Engineer: What surface does this binder cover on its target, the bacterial molybdopterin synthase catalytic subunit?

Target: MSAIIEAYTTEQPFEFASCYHAFQQQETDATGTVVIHHGKVKYPGKQVVAFSHVVLSPLIADPDAALTEVGRKAANQCDLHQVFIAHRLGVVGRGDDVLLVIASAATRKQAFAGCAWIVDEIKRENIIQLIERT

Starting binder: MSEDEAVKRAKKAVHEYLRERGYNPIVFIVVLAEETDDGWIVSGVVAARTEENGDLKILYFKVKVDEDGSVTVEEVSKEYVRSLRQ

Modelled complex:
């Protein structure tokens, strides 16, 4: 059975409840754990200590496809049932959402490992770059 | 036409379909993309909010994307989409 993989980028704020409800519609009773990573713009900054916002810019032509491939690799490695990835683009303020990753699996070990791997891969910034600005 | 291109066209068509009918689509999760002789069938689930009062609705779609780029949107049942997980 193939995992369900959905990933996209958006300039709009995330609607977590809507995303999670859609995610749940395909869940089966084989799923034992769902892990949610909710990445935010934290303050103070690493690049500019007193920054006001970040700019999130794609570094490649099709970031949605690249994020989908990250999700697919994680699902294959960790036997995930579903992967959902949403990443912000454009101007995002302090404390606002940057990244939402939802991953499900039969066991917590698989779900935590898969979610963490996805987040680590994305934070390498080969797909989308984060710049702190004033 | 690649799967990625078919999915993008399907999502765009569903987005337009919903906006024309008083919804603000929030997310589309593709459950299955199937290649056919004539193109692709892309099926999945959408979370959308009504424009009138912001109520959250879950809707299900089967989208035919022809190789010539024409797109046909069909609203389907939850059961149809869940049956694709076999």
């Amino acid at each position: 059975m193939s995992a369900i993989i959905e990933a996209y980028t958006t300039e709009q704020p995330f609607e977590f409840a809507s995303c999670y409800h859609a995610f749940q519609q395909q869940e089966t009773d084989a799923t034992g754990t769902v892990v949610i990573h909710h990445g935010k713009v934290k303050y103070p900054g690493k690049q500019v200590v007193a920054f006001s916002h970040v700019v999130l810019s794609p570094l490649i032509a099709d970031p949605d496809a690249a994020l989908t491939e990250v999700g697919r690799k994680a699902a294959n490695q960790c036997d995930l049932h579903q992967v959902f990835i949403a990443h912000r683009l454009g101007v995002v303020g302090r404390g606002d959402d940057v990244l939402l990753v939802i991953a499900s699996a039969a066991t917590r070990k698989q779900a935590f490992a898969g979610c963490a791997w996805i987040v680590d891969e994305i934070k390498r910034e080969n797909i989308i770059q984060l710049i702190e600005r004033t | 036409m690649s799967e990625d291109e078919a999915v993008k066209r399907a999502k765009k068509a569903v987005h337009e379909y919903l906006r024309e009918r008083g919804y603000n689509p929030i997310v589309f999760i593709v459950v299955l993309a199937e290649e056919t002789d004539d193109g692709w069938i892309v099926s999945g689930v959408v979370a959308a909010r009504t424009e009138e009062n912001g109520d959250l609705k879950i809707l299900y779609f089967k989208v035919k994307v022809d190789e010539d780029g024409s797109v046909t949107v069909e609203e389907v049942s939850k059961e149809y989409v869940r049956s694709l997980r076999q």

Analyst: It covers the target helix running from S18 to Q26 and the neighbouring strands bearing I4, E6, Y8 and F84. The binder lays its sheet across this patch, with helices at the edges. Every structure and outcome here is computed, and none is measured.

Engineer: Evaluate I29L+R49N: better, worse or equivalent?

Analyst: Far worse, by prediction. Binder I29, on the first strand, packs against target E6, A22, F23 and F84, while R49, on the second, pairs with target E15. The variant has no reliable pose, and either the altered branching or the lost charge could be responsible.

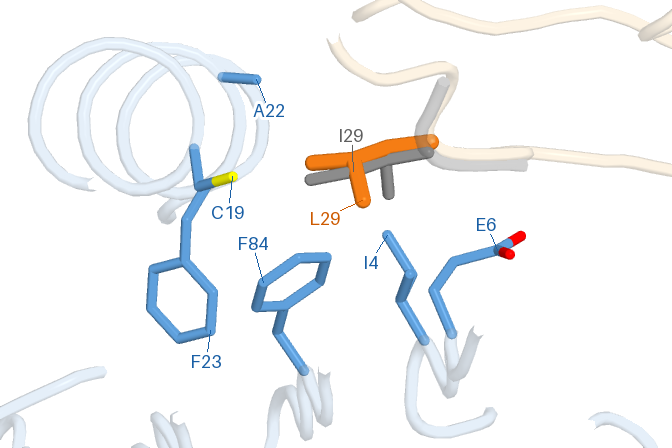
I29L near target E6, A22, F23 and F84, with the old side chain gray, the new one orange and target residues blue. In every panel, a dashed line is a polar contact in that particular model; the text follows the consensus of the predictions, so the two can differ.

Engineer: Would V30S+K78S bind better or worse than the running best?

Analyst: Much worse; predicted binding drops, with no dependable pose. Binder V30 makes a backbone hydrogen bond to target E6, and K78, on the second helix, bonds to target Q25. Serine may support the strand less well and is probably too short to replace lysine.

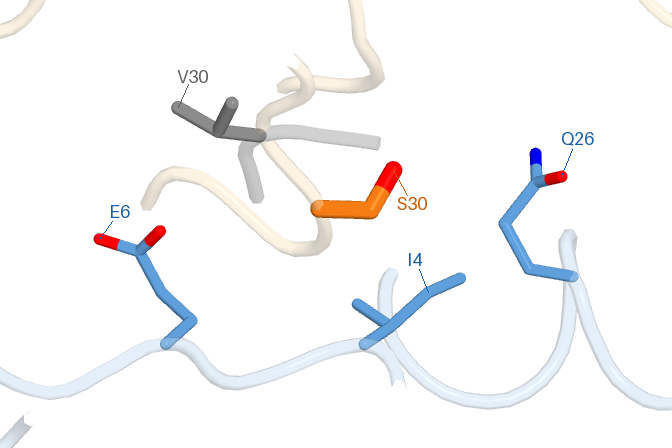
V30S, overlaid on the earlier design's pose, near target I4, E6 and Q26.

Engineer: Does D4N+V27M reduce the binder's hold?

Analyst: Yes, the predicted hold is greatly reduced. On the first helix, N4 replaces a like-charge approach to target D62 with a hydrogen bond. But M27 trades target Y8 for A22, binder I29 leaves target F23 and F84, and V30 loses its backbone bond. The longer methionine may displace the strand.

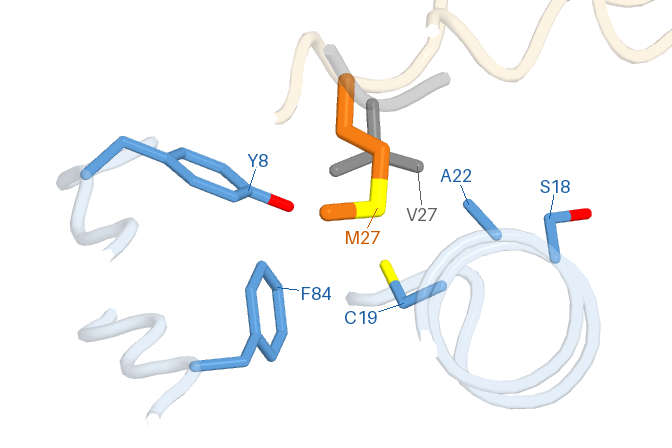
V27M among target Y8, C19, A22 and F84.

Engineer: How does K11Y+I29F rate?

Analyst: A far worse binder in the prediction, with no trustworthy pose. Tyrosine cannot keep binder K11's salt bridge to target E6, and phenylalanine may crowd the space that I29 fills.

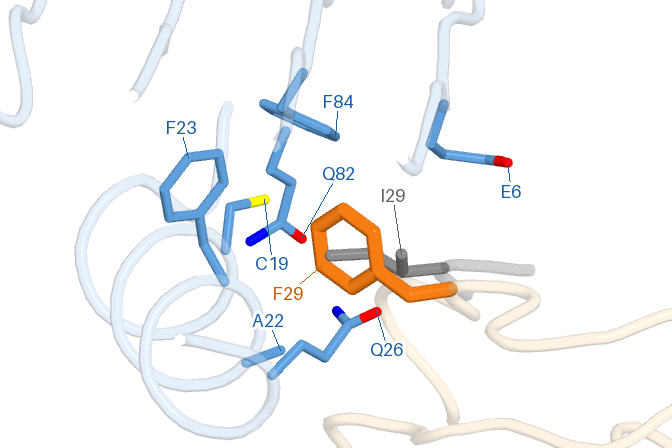
I29F near target A22, F23 and F84.

Engineer: If I order V27A+V31I, should I expect better or worse binding?

Analyst: Worse; modelled binding drops. Binder V27 touches target Y8, C19 and F84, whereas alanine reaches only C19. I31 keeps valine's contacts with target I4 and Q26, so an underfilled site at 27 is the likelier cause.

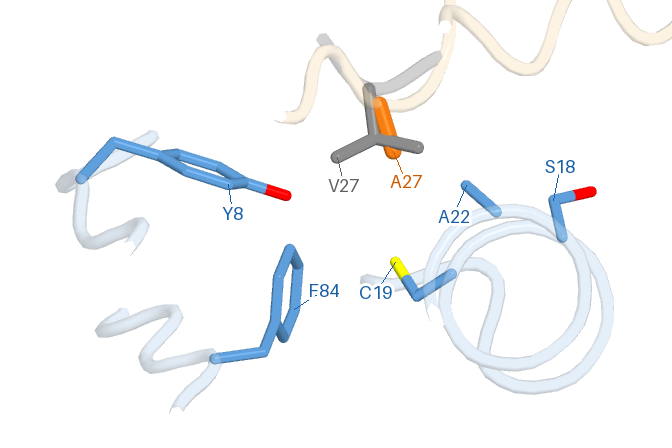
V27A beside target Y8, C19 and F84.

Engineer: Does E16D+Y17W loosen the hold?

Analyst: No, the predicted hold becomes firmer, and this is now the running best. Neither first-helix position touches the target steadily before or after, and binder V31 even loses target Q26. The contacts don't explain the gain.

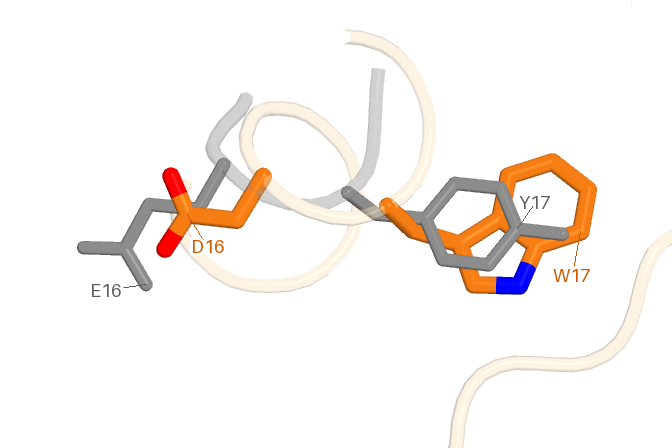
E16D+Y17W, with no target residue close enough to be drawn.

Engineer: Evaluate V7R+F28K against that design.

Analyst: A better binder, as computed, so both mutations carry forward. Binder V7 has no steady contact, but arginine reaches a hydrogen bond with the backbone of target I5 and a salt bridge with E6, despite approaching the like-charged R72. Position 28 only grazes target E6 either way. Binder E3 also pairs with target R72, D4 packs against A65, and V31 regains Q26. Arginine's reach and charge plausibly help, though it is not tested alone.

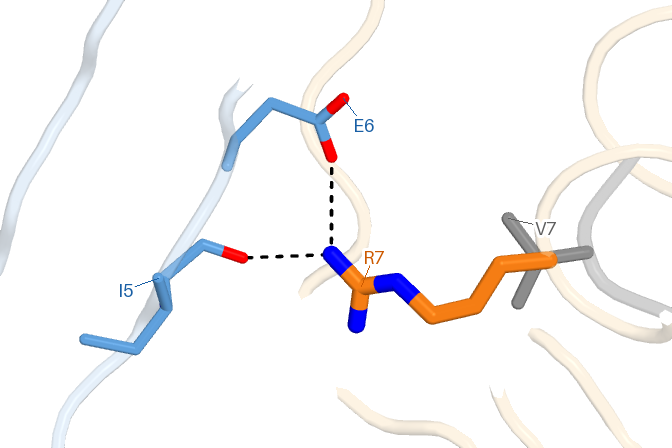
V7R with target I5 and E6.

Engineer: Would I29F+V30R bind better or worse?

Analyst: Much worse; predicted binding falls and no convincing pose emerges. Both mutations enlarge first-strand residues, which may disturb I29's packing near target F23 and F84 and V30's backbone bond to target E6.

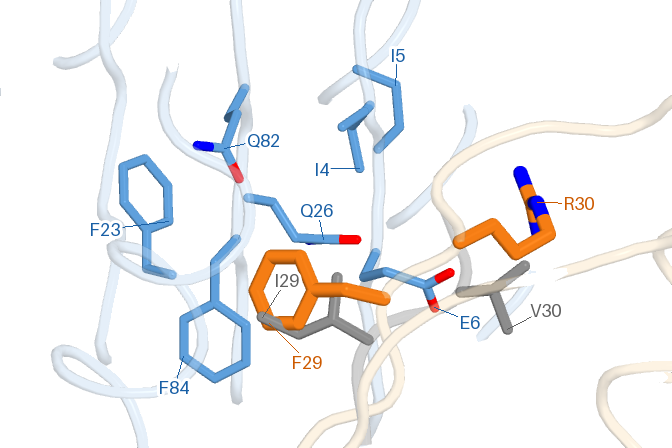
I29F+V30R near target E6, F23 and F84.

Engineer: Does I26S+V27S+I29M+I58V weaken the hold?

Analyst: Yes, the modelled hold is much weaker. Binder S26 swaps packing on target E15 and S18 for a hydrogen bond to S18. S27 hydrogen-bonds to target Y8 and still touches C19 and F84, while M29 and V58 keep their predecessors' partners. The new bonds probably fail to repay the lost nonpolar bulk.

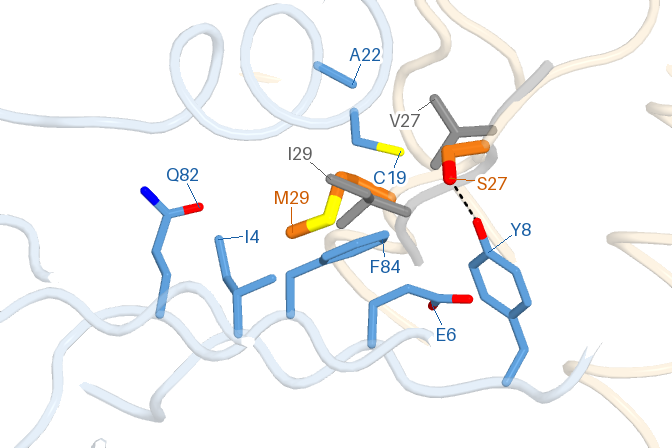
I29M+V27S near target Y8, C19, A22 and F84.

Engineer: Is D4H+T50V+L56N+R85V better, worse or equivalent?

Analyst: Predicted to be better, making it the running best. Binder H4 gives up aspartate's salt bridge with target R72, but hydrogen-bonds to D62 and packs against D62, D64 and A65. Histidine may suit that acidic patch. Position 50 stays out of contact, N56 loses target S18, and V85 only brushes the target where arginine engages M1, S2 and I4. Binder V45 gains target A22, while the salt bridges of binder E3 and K8 disappear. No single mutation can take the credit.

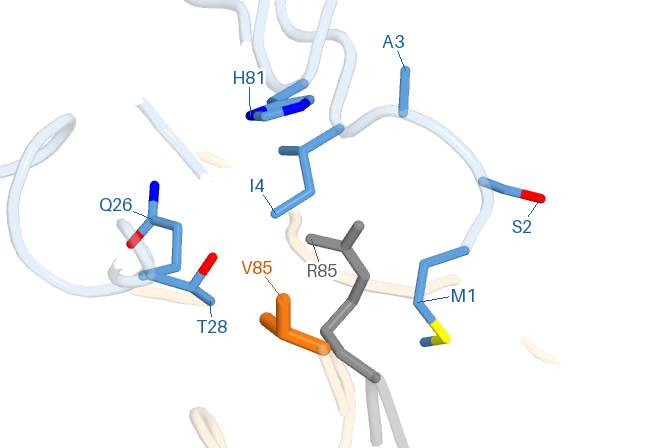
R85V near target M1, S2, I4 and Q26.

Engineer: Should I expect better or worse binding from E3F+R7M+K28R+L84V?

Analyst: Far worse; computed binding drops, without a reliable pose. Binder positions 3, 28 and 84 have little or no target contact in the running best. That casts suspicion on methionine, which cannot reproduce R7's polar links to target I5 and E6.

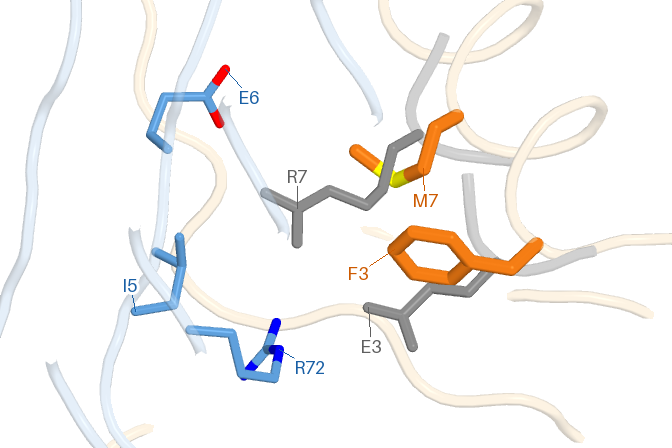
R7M+E3F, overlaid on the earlier design's pose, near target I5, E6 and R72.

Engineer: Does K11R+I29F reduce the hold?

Analyst: Yes, the predicted hold is reduced. Binder R11 preserves the salt bridge to target E6. F29 keeps target E6, F23 and F84 but exchanges A22 for I4, while binder V31 loses target I4 and K78 loses Q25. The ring appears to fit only by unsettling other contacts.

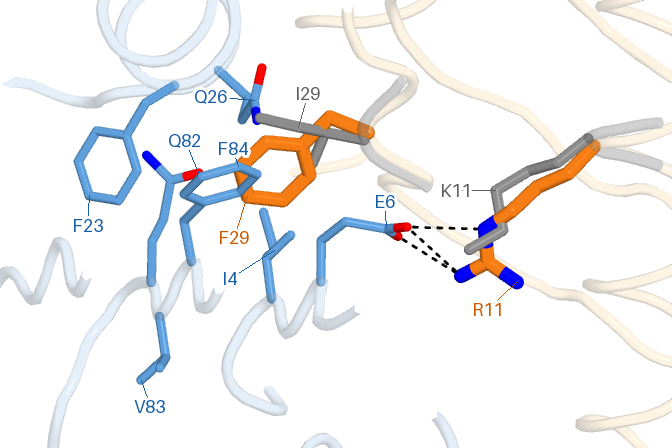
I29F+K11R near target I4, E6, F23 and F84.

Engineer: Evaluate I29Q+V45L+I58Y+Y60T.

Analyst: A far worse binder by prediction, with no credible pose. Glutamine brings a polar group to a largely nonpolar site. The other mutations resize the binder residues lying against target H21, A22 and Q25, and remove the tyrosine that hydrogen-bonds to Q25. Any of these could contribute.

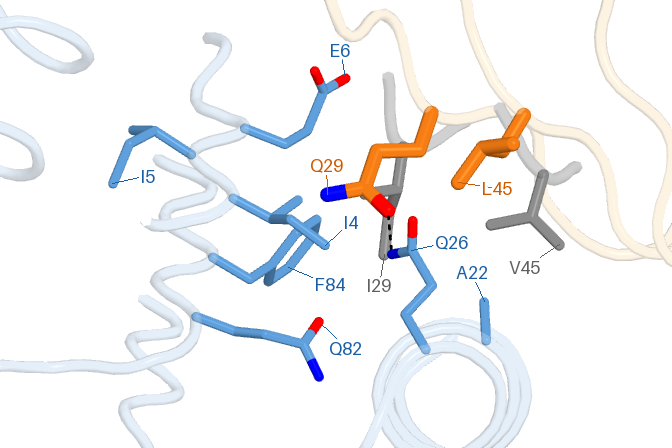
I29Q+V45L near target E6, A22, Q26 and F84.

Engineer: Would I26L+V31P+I58L+Q86R bind better or worse?

Analyst: Much worse; expected binding drops. Binder L26, P31 and L58 keep the same target partners, and R86 loses a faint touch on target M1. Despite new contacts elsewhere with target I4 and Q26, binder R7 loses its bond to target I5 and V27 leaves Y8. Proline, lacking a backbone NH, may distort the first strand.

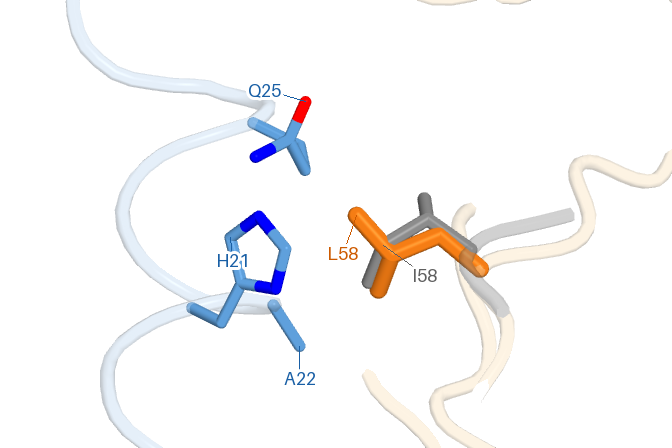
I58L beside target H21, A22 and Q25.

Engineer: Does K28Y+V45Y loosen the hold?

Analyst: Yes, greatly, in the prediction. Binder position 28 still only skims target E6. Y45 keeps target A22 and Q25, adding Q26 and a hydrogen bond to A22's backbone, and the salt bridges of binder E3 and K8 return. However, V27 loses target Y8, I29 loses F23, and H4 stops packing on D62. The large ring may lever the sheet out of position.

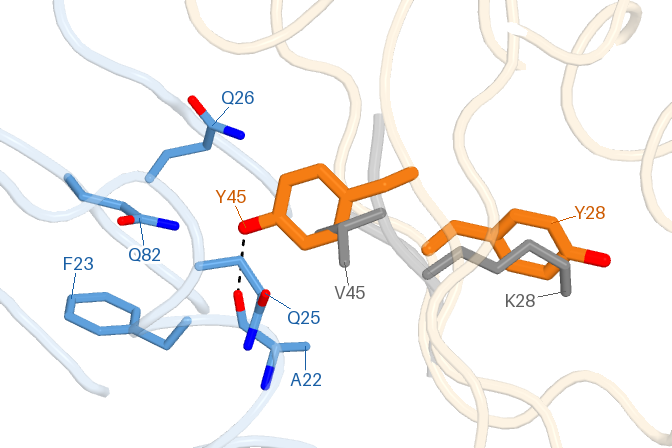
V45Y+K28Y near target A22, F23, Q25 and Q26.

Engineer: How does H4L+I29F+V30L+A47Q compare?

Analyst: Far worse, as modelled, with no settled pose. Leucine cannot make binder H4's hydrogen bond to target D62, F29 and L30 enlarge the first strand's side chains, and glutamine may crowd target S18, where little A47 sits. Their effects cannot be separated.

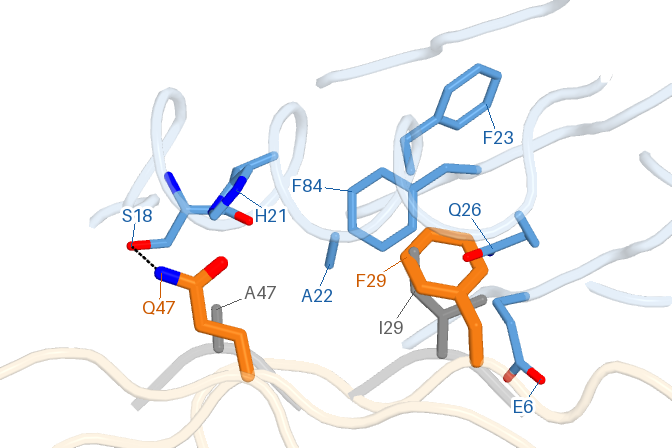
I29F+A47Q near target S18, A22, F23 and F84.

Engineer: Which design comes out best overall?

Analyst: The one carrying D4H+V7R+E16D+Y17W+F28K+T50V+L56N+R85V. It is predicted to bind far better than the start, with a confidently modelled interface.

Final binder: MSEHEARKRAKKAVHDWLRERGYNPIVKIVVLAEETDDGWIVSGVVAARVEENGDNKILYFKVKVDEDGSVTVEEVSKEYVRSLVQ

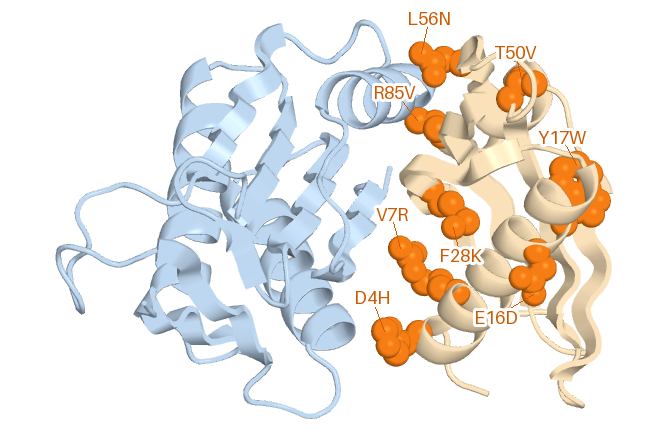
The whole final complex, with the target pale blue, the binder pale orange and side chains that differ from the start as orange spheres.

Engineer: So what does this target want from a binder?

Analyst: The predictions favor a first strand with branched, nonpolar side chains: I26 against target E15 and S18, V27 against Y8, C19 and F84, I29 against A22, F23 and F84, and V31 against I4 and Q26. Binder V30 supplies a backbone bond to target E6. Along the target helix, they favor keeping V45, A47 and I58 compact, with Y60, K78 and R82 providing hydrogen bonds around target Q25.

At the edges, they favor positive binder residues, R7 and K11 facing target E6 and R49 facing E15, plus a hydrogen-bonding H4 by target D62. They argue against aromatic rings at binder positions 29 and 45, shrinking or lengthening V27, and serine or proline in the first strand. Because mutations always come in groups, each preference is an inference, but added contacts seem unhelpful when they cost the central nonpolar packing.